Engineer: An arginine stands out at this site, sharing a loop with a second arginine and a histidine. The target is a murein L,D-transpeptidase catalytic domain family protein from Pseudomonadota, and the binder is an antibody Fv, numbered sequentially along each chain.

Target: MSLSARLSALAPDADPRVIDLAVKARECAISSGDATGQGERLAVIDYSMPSSRKRLWVFDLRNPRVLYTEYVAHGQGSGDNYARAFSNRDGSHQTSLGLFRTAEVYNGNNGYSLRMDGLEPGVNDNARSRAIVMHGAKYVDPSLVPKMGRIGRSHGCPAVRAEVAREIIDTLRGGQFVFSYYPDSRWLQSSRLLACPTRAGSRVVATR

Starting design: VH: EVQLQESGPSLVKPSQTLSLTCSVTGDTILFDEWSWIRKFPGNKLEYMGYIFHDGSTYYHPSLKSRISITRDTSKNQYYLQLNSVTTEDTATYYCARSDLDYWGQGTSVTVSS VL: DIVLTQSPATLSVTPGDSVSLSCRASQSVIEMLHWYQQKSHESPRLLIKYVNELESGIPSRFSGSGSGTDFTLSINSVETEDFGMYFCQQSLDTPKTFGGGTKLEIK

Backbone model:
Amino acid sequence: MSLSARLSALAPDADPRVIDLAVKARECAISSGDATGQGERLAVIDYSMPSSRKRLWVFDLRNPRVLYTEYVAHGQGSGDNYARAFSNRDGSHQTSLGLFRTAEVYNGNNGYSLRMDGLEPGVNDNARSRAIVMHGAKYVDPSLVPKMGRIGRSHGCPAVRAEVAREIIDTLRGGQFVFSYYPDSRWLQSSRLLACPTRAGSRVVATR
Amino acid sequence: EVQLQESGPSLVKPSQTLSLTCSVTGDTILFDEWSWIRKFPGNKLEYMGYIFHDGSTYYHPSLKSRISITRDTSKNQYYLQLNSVTTEDTATYYCARSDLDYWGQGTSVTVSS
Amino acid sequence: DIVLTQSPATLSVTPGDSVSLSCRASQSVIEMLHWYQQKSHESPRLLIKYVNELESGIPSRFSGSGSGTDFTLSINSVETEDFGMYFCQQSLDTPKTFGGGTKLEIK
Repeated sequence: MSLSARLSALAPDADPRVIDLAVKARECAISSGDATGQGERLAVIDYSMPSSRKRLWVFDLRNPRVLYTEYVAHGQGSGDNYARAFSNRDGSHQTSLGLFRTAEVYNGNNGYSLRMDGLEPGVNDNARSRAIVMHGAKYVDPSLVPKMGRIGRSHGCPAVRAEVAREIIDTLRGGQFVFSYYPDSRWLQSSRLLACPTRAGSRVVATR
Repeated sequence: EVQLQESGPSLVKPSQTLSLTCSVTGDTILFDEWSWIRKFPGNKLEYMGYIFHDGSTYYHPSLKSRISITRDTSKNQYYLQLNSVTTEDTATYYCARSDLDYWGQGTSVTVSS
Repeated sequence: DIVLTQSPATLSVTPGDSVSLSCRASQSVIEMLHWYQQKSHESPRLLIKYVNELESGIPSRFSGSGSGTDFTLSINSVETEDFGMYFCQQSLDTPKTFGGGTKLEIK
């Protein structure tokens, strides 16, 4: 059974096509040299799902299991309960799609925060300069749904429930992967990591 | 039910500061963004700006030098200040929730000497 | 700024007529386009969000269509309570902008 199939079996509420894309994007990033080392933790966010449902899965890939299934906010510029617009642009307040490599943690205006580097030029590679981080937030709160019709929104950051933020951030810090999905036809058709042109034979030449 | 209500003066003299209050009931301003919009004579609507739940603000570029939006979370109120007004600032002013799904009743402000 | 151009500026109709109101954007707003009604002495009221999603409590005679740069609000069998101003609004880019409005008036 493939890794994608094993993860899908462990997360039955996740779309298996989304999990397959996330696993393939990670493998491509490692084999092509776009990411150094091997991150064995993978977060998958399915932004085609409403913010009022749990749409974040954090997997351990070495001993496959679901470590967390959680809510995650999108940027206010992306939509209301459903995200509909995404960008790499500073000032948009929109979520970015694609594969990210996690990096260091710090305490900022949003508290304990996880920096991420986007691995897809033109799609998410402004993440660091835009200060797109994973952080906890009180507005990521499913009890708001009856009144608001959704949870709260960020300025583009993937925000999680304050109660679990430190655990999730500590699980994902230090060179792991986050994959943010939406069925955006431009991204799906043009993403190098989803197509993986460097996996054609017995040898892949990578520049480091 | 979510209700927003504007309050403030209906007449302001040129060069003075326009100050308006939005009182919110049925929701908390601790989350999301809270907006000010104005409607000029002739039915032109202008989005003026907002205050976001973290206290940050965004202003329409044409107003940036003279607008201020602030809040008092203990009163569940947010405020508009517009400095150095002219007769061109005569409009109906509305406060609105982030998705512009709930609006206040509006308050008519005339700038005249 | 994204400019929204509404046409016609005024529509004069008899109750029972069906009408269409146009909104054209200066650049694509994808589906981030919303419609408001404003009757005399009232605040704007959200009718339709994201092109075609009817807000709760809005009569089914209202519908929306379009994509990208060209959008339409349709009212099937206009009722006397429908007369007033109609505005489109985009939320793709900051600042949010409104169209100039279409006045729906009794013939």

Analyst: However plausible they look, the structures and binding effects here are all computed, not measured. Each variant is built on and compared with the reference, the best design so far.

Engineer: What happens with heavy-chain p.Phe52Leu and light-chain p.Tyr50His?

Analyst: The variant ranks far lower. In the reference, heavy-chain Phe52 in CDR-H2 rests against target Ser154 and His155, while light-chain Tyr50 in CDR-L2 lies against target Asp80 and Arg84 and hydrogen-bonds to the Asp80 backbone. Smaller side chains may lose that fit, but the variant has no reliable pose.

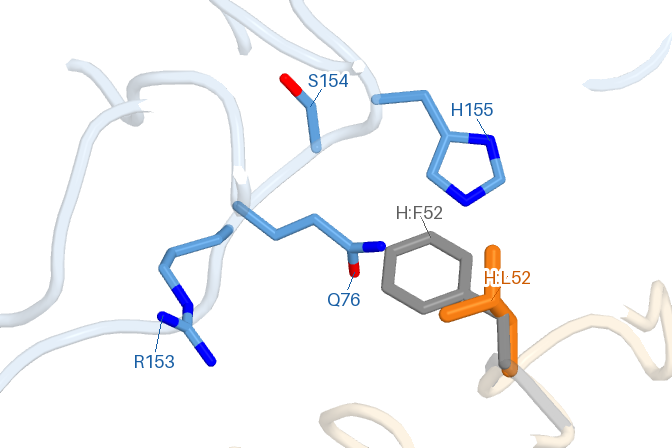
Heavy-chain p.Phe52Leu laid onto the reference pose, old side chain gray and new orange, with target Gln76, Arg153, Ser154 and His155 blue. Here and below, any dashes link polar atoms that lie close in one sampled model; the text goes by what most predictions agree on, which may be fewer bonds.

Engineer: And heavy-chain p.Phe52Tyr with light-chain p.Met32Phe?

Analyst: Predicted binding is reduced. Light-chain Met32 in CDR-L1 sits against target Ala85. Both replacements add bulk, so crowding is possible, though the uncertain pose cannot show it.

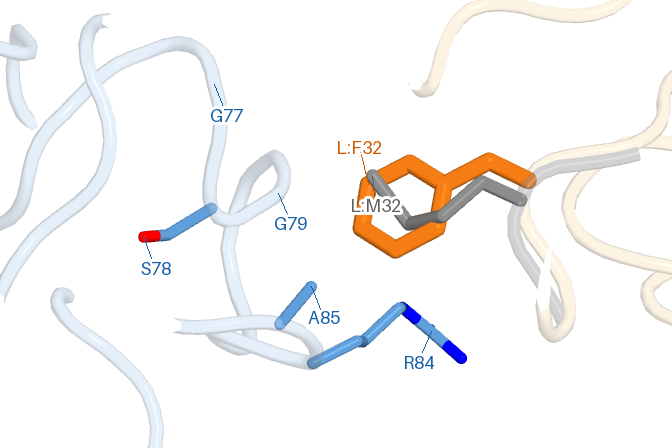
Light-chain p.Met32Phe with target Ser78, Arg84 and Ala85.

Engineer: What about light-chain p.Lys96Tyr?

Analyst: It ranks higher and becomes the reference. This CDR-L3 lysine has no steady target partner, whereas tyrosine hydrogen-bonds to target Gln76. Heavy-chain Glu33 also gains a salt bridge to target Arg153. Removing a positive charge from an arginine-rich interface may help.

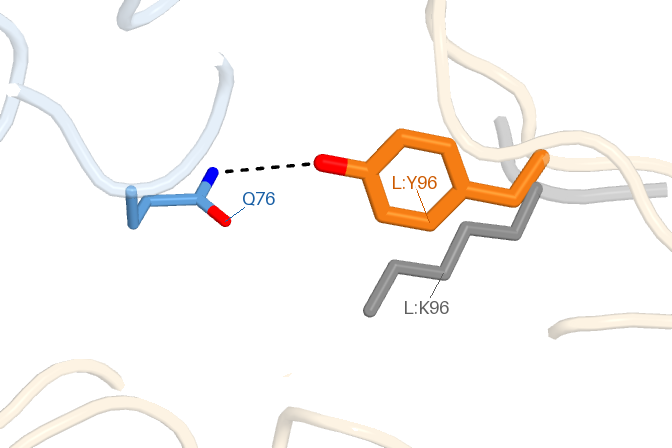
Light-chain p.Lys96Tyr with target Gln76.

Engineer: How do heavy-chain p.Glu33Asp and p.Tyr50Leu fare?

Analyst: They come out far ahead in the prediction, and both are kept. The shorter acid in CDR-H1 retains the bridge to target Arg153, while leucine in CDR-H2 gives up tyrosine's hydrogen bond to target His93. Heavy-chain Phe52 trades target Ser154 for His93, and heavy-chain Asp54 and Ser56 gain hydrogen bonds to target His155. The loop may settle better, but neither replacement can take sole credit.

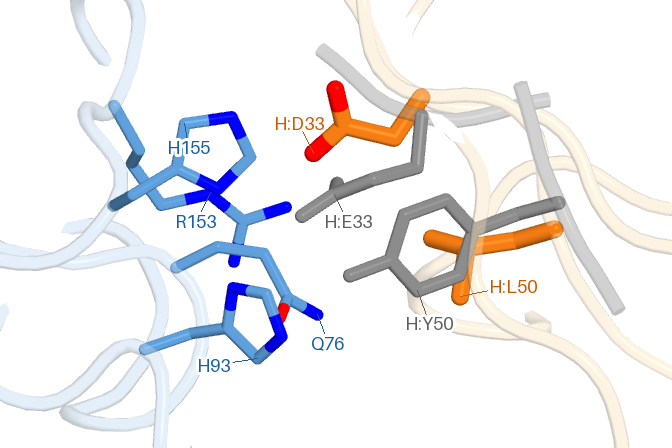
Heavy-chain p.Glu33Asp and p.Tyr50Leu with target Gln76, His93, Arg153 and His155.

Engineer: What of heavy-chain p.Ser56Asn and p.Asp99His?

Analyst: The predicted effect is strongly negative. Heavy-chain Asp99 in CDR-H3 forms salt bridges with target Arg150 and Arg153, which histidine only grazes. The asparagine loses serine's hydrogen bond to target His155, and light-chain Met32 loses contact with target Arg84. Any of these losses could contribute.

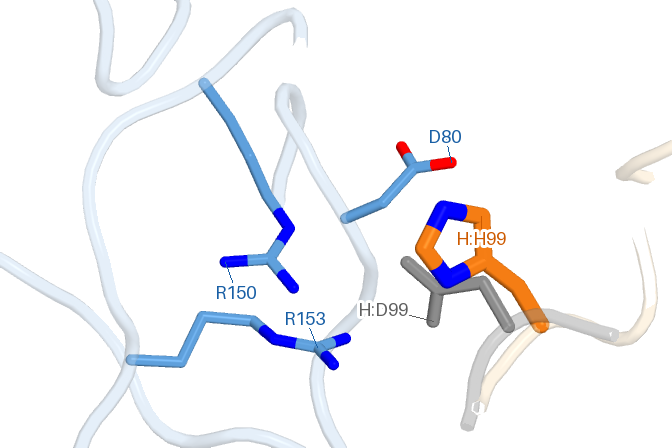
Heavy-chain p.Asp99His with target Asp80, Arg150 and Arg153.

Engineer: And heavy-chain p.Asp27Glu with light-chain p.Met32Asp?

Analyst: That pair is predicted to bind much worse, with no dependable pose. Heavy-chain Asp27 in CDR-H1 only skims target Lys147 and Met148, while light-chain Met32 nestles against target Arg84 and Ala85. Swapping that nonpolar packing for a short, charged group is a plausible cause.

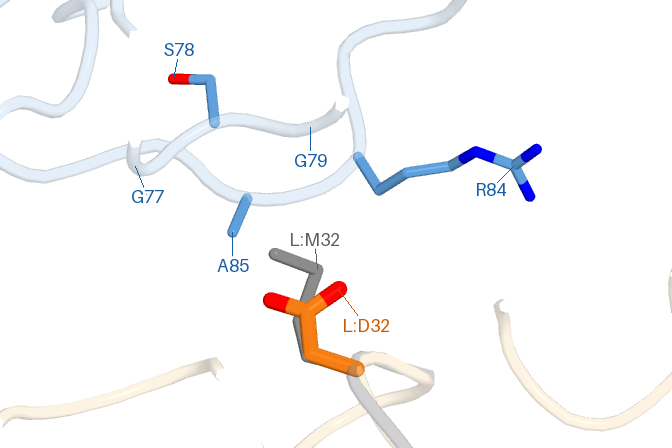
Light-chain p.Met32Asp laid onto the reference pose, with target Ser78, Arg84 and Ala85.

Engineer: What do heavy-chain p.Asp54Ser and light-chain p.Glu53Arg do?

Analyst: They rank far lower. Heavy-chain Asp54 hydrogen-bonds to target His155, and light-chain Glu53 in CDR-L2 pairs with target Arg84. Arginine facing arginine would probably repel, although the variant cannot be placed with confidence.

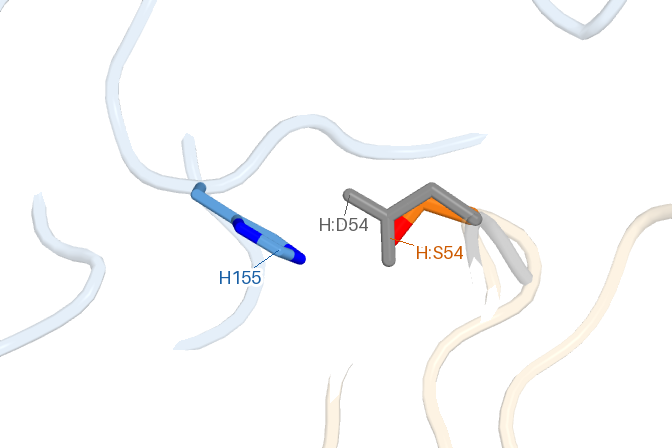
Heavy-chain p.Asp54Ser with target His155.

Engineer: How about light-chain p.Tyr96Ile?

Analyst: Predicted binding is essentially unchanged, so tyrosine stays. In this reference it only brushes target Gln76. Isoleucine makes no lasting target contact, while light-chain Ile30 gains one with target Ala85. The earlier improvement here may therefore owe more to losing lysine than to the hydrogen bond.

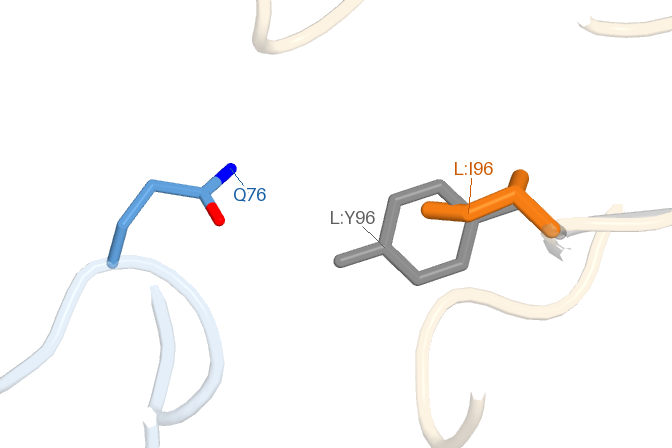
Light-chain p.Tyr96Ile with target Gln76.

Engineer: And light-chain p.Tyr50Asn plus p.Tyr96Arg?

Analyst: The variant falls far behind in the prediction, and its pose is unresolved. It removes the ring covering target Gly79, Asp80 and Arg84, and restores a positive charge near target Gln76. Either could be costly.

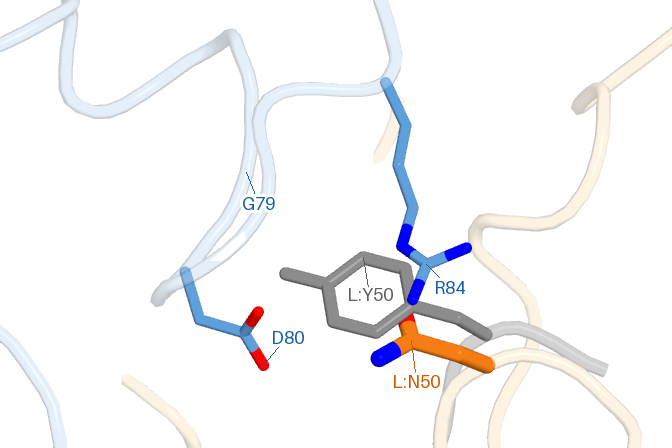
Light-chain p.Tyr50Asn with target Gly79, Asp80 and Arg84.

Engineer: What follows from heavy-chain p.Phe31Tyr and p.Phe52Tyr?

Analyst: They rank lower. Either ring at heavy-chain position 31, in CDR-H1, lies against target Lys138, Tyr139 and Leu144. Heavy-chain Tyr52 keeps the contacts with target Gln76, His93 and His155 and adds a hydrogen bond to His93, while light-chain Met32 loses target Arg84. These contacts do not clearly explain the drop.

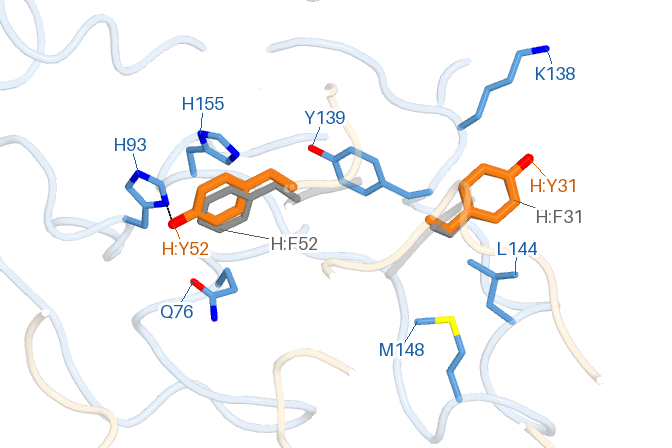
Heavy-chain p.Phe31Tyr and p.Phe52Tyr with target His93, Lys138, Tyr139, Leu144 and His155.

Engineer: What about heavy-chain p.Asp99Gln?

Analyst: Predicted binding is sharply reduced. Neutral glutamine hardly engages target Arg150 and Arg153, so both salt bridges go. They apparently outweigh any repulsion between the aspartate and nearby target Asp80.

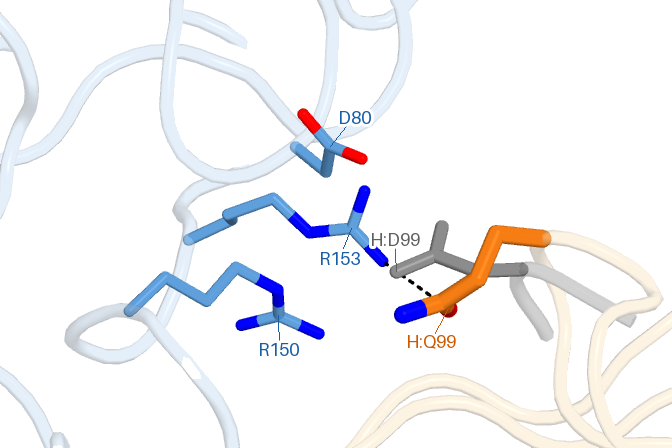
Heavy-chain p.Asp99Gln with target Asp80, Arg150 and Arg153.

Engineer: And light-chain p.Glu53Leu with p.Tyr96Phe?

Analyst: This variant ranks far lower and lacks a trustworthy pose. Leucine cannot keep glutamate's salt bridge to target Arg84. Since light-chain position 96 scarcely reaches target Gln76 and tolerates isoleucine, the missing acid is the likelier cause.

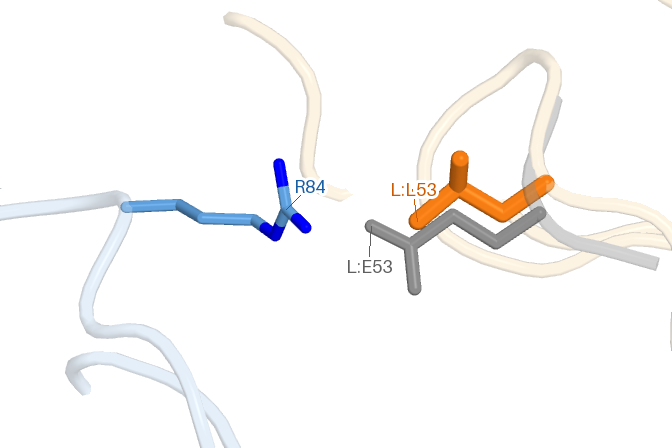
Light-chain p.Glu53Leu with target Arg84.

Engineer: How does heavy-chain p.Asp99His do alone?

Analyst: It is predicted to bind much worse. The bridges to target Arg150 and Arg153 fade to glancing contacts, and light-chain Met32 again loses target Arg84. Histidine, mostly uncharged, thus suffices for a large drop without heavy-chain p.Ser56Asn.

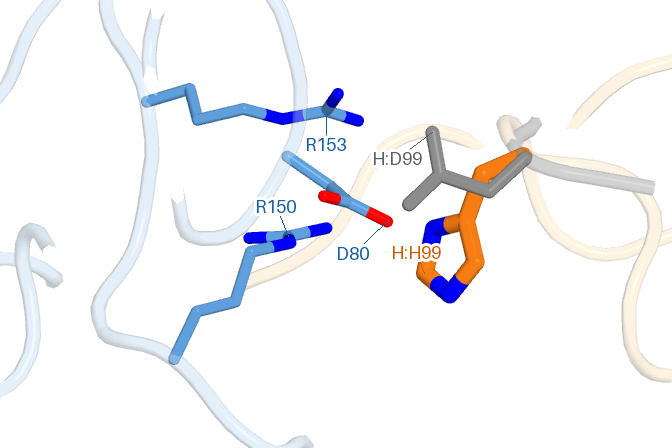
Heavy-chain p.Asp99His with target Asp80, Arg150 and Arg153.

Engineer: What of heavy-chain p.Phe31Tyr with light-chain p.Leu92Asn?

Analyst: The predicted effect is positive, and both enter the reference. The tyrosine keeps phenylalanine's contacts. In CDR-L3, asparagine retains leucine's backbone hydrogen bond to target Gln94, adding a side-chain bond there and a backbone bond to target Arg89. Light-chain Ile30 gains target Ala85, while light-chain Glu31 loses target Arg84. An amide plausibly suits this polar patch, but neither replacement appears alone.

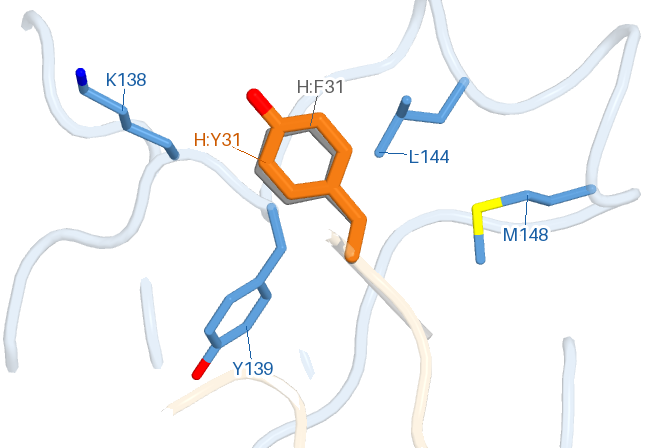
Heavy-chain p.Phe31Tyr with target Lys138, Tyr139, Leu144 and Met148.

Engineer: And light-chain p.Ile30Leu?

Analyst: It ranks about level, so the reference stands. Both isomers touch target Ala85 from CDR-L1, suggesting that the branching matters little.

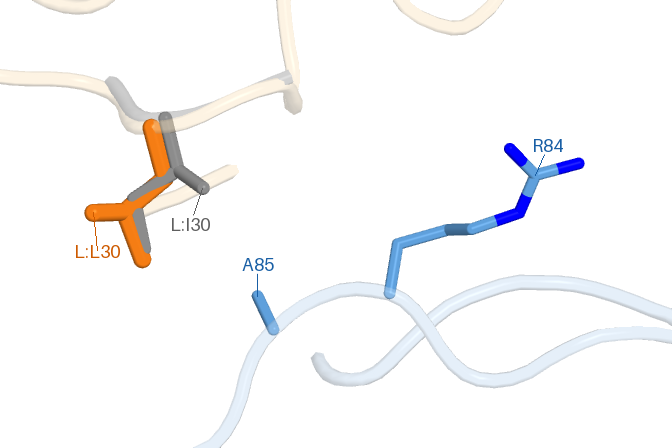
Light-chain p.Ile30Leu with target Arg84 and Ala85.

Engineer: What if light-chain p.Ile30Leu comes with p.Asp93Pro?

Analyst: Predicted binding is about the same, and neither is kept. Leucine still meets target Ala85. Proline forfeits the CDR-L3 salt bridge to target Arg89, and light-chain Asn92 loses both backbone bonds. Bridges gained from heavy-chain Asp33 to target Arg153 and from light-chain Glu31 to target Arg84 may compensate.

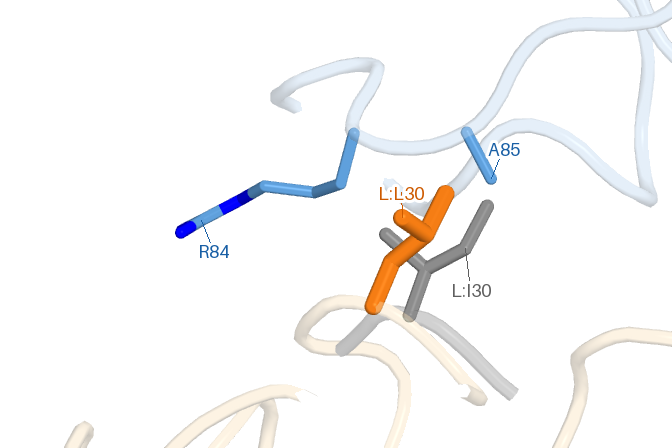
Light-chain p.Ile30Leu with target Arg84 and Ala85.

Engineer: Which design leads overall?

Analyst: The one carrying heavy-chain p.Phe31Tyr, p.Glu33Asp and p.Tyr50Leu with light-chain p.Leu92Asn and p.Lys96Tyr. It ranks far higher than the start, and its interface is confidently predicted.

Final design: VH: EVQLQESGPSLVKPSQTLSLTCSVTGDTILYDDWSWIRKFPGNKLEYMGLIFHDGSTYYHPSLKSRISITRDTSKNQYYLQLNSVTTEDTATYYCARSDLDYWGQGTSVTVSS VL: DIVLTQSPATLSVTPGDSVSLSCRASQSVIEMLHWYQQKSHESPRLLIKYVNELESGIPSRFSGSGSGTDFTLSINSVETEDFGMYFCQQSNDTPYTFGGGTKLEIK

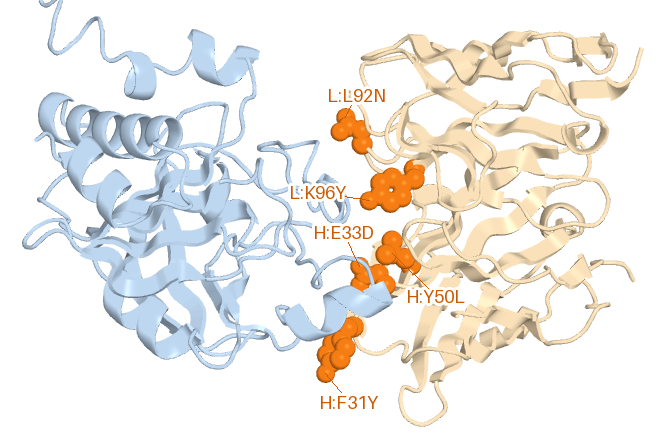
The final complex, target pale blue and binder pale orange, with side chains that differ from the start as orange spheres.

Engineer: What does this target want from a binder?

Analyst: The predictions favor acids facing its arginines. The clearest case is heavy-chain Asp99, which shares target Arg150 and Arg153 with heavy-chain Asp32. Light-chain Glu53 probably matters opposite target Arg84, whereas light-chain Asp93 appears dispensable.

On the weaker evidence of paired replacements, they favor aromatic packing from heavy-chain Phe52 and light-chain Tyr50, flexible nonpolar packing from light-chain Met32, and hydrogen bonds from heavy-chain Asp54 and Ser56 and light-chain Asn92. The smaller heavy-chain Asp33 and Leu50 do well together, and heavy-chain position 31 seems to accept phenylalanine or tyrosine.

They disfavor neutralizing heavy-chain Asp99 and, less certainly, shrinking the rings of heavy-chain Phe52 and light-chain Tyr50 or placing positive charge at light-chain positions 53 and 96.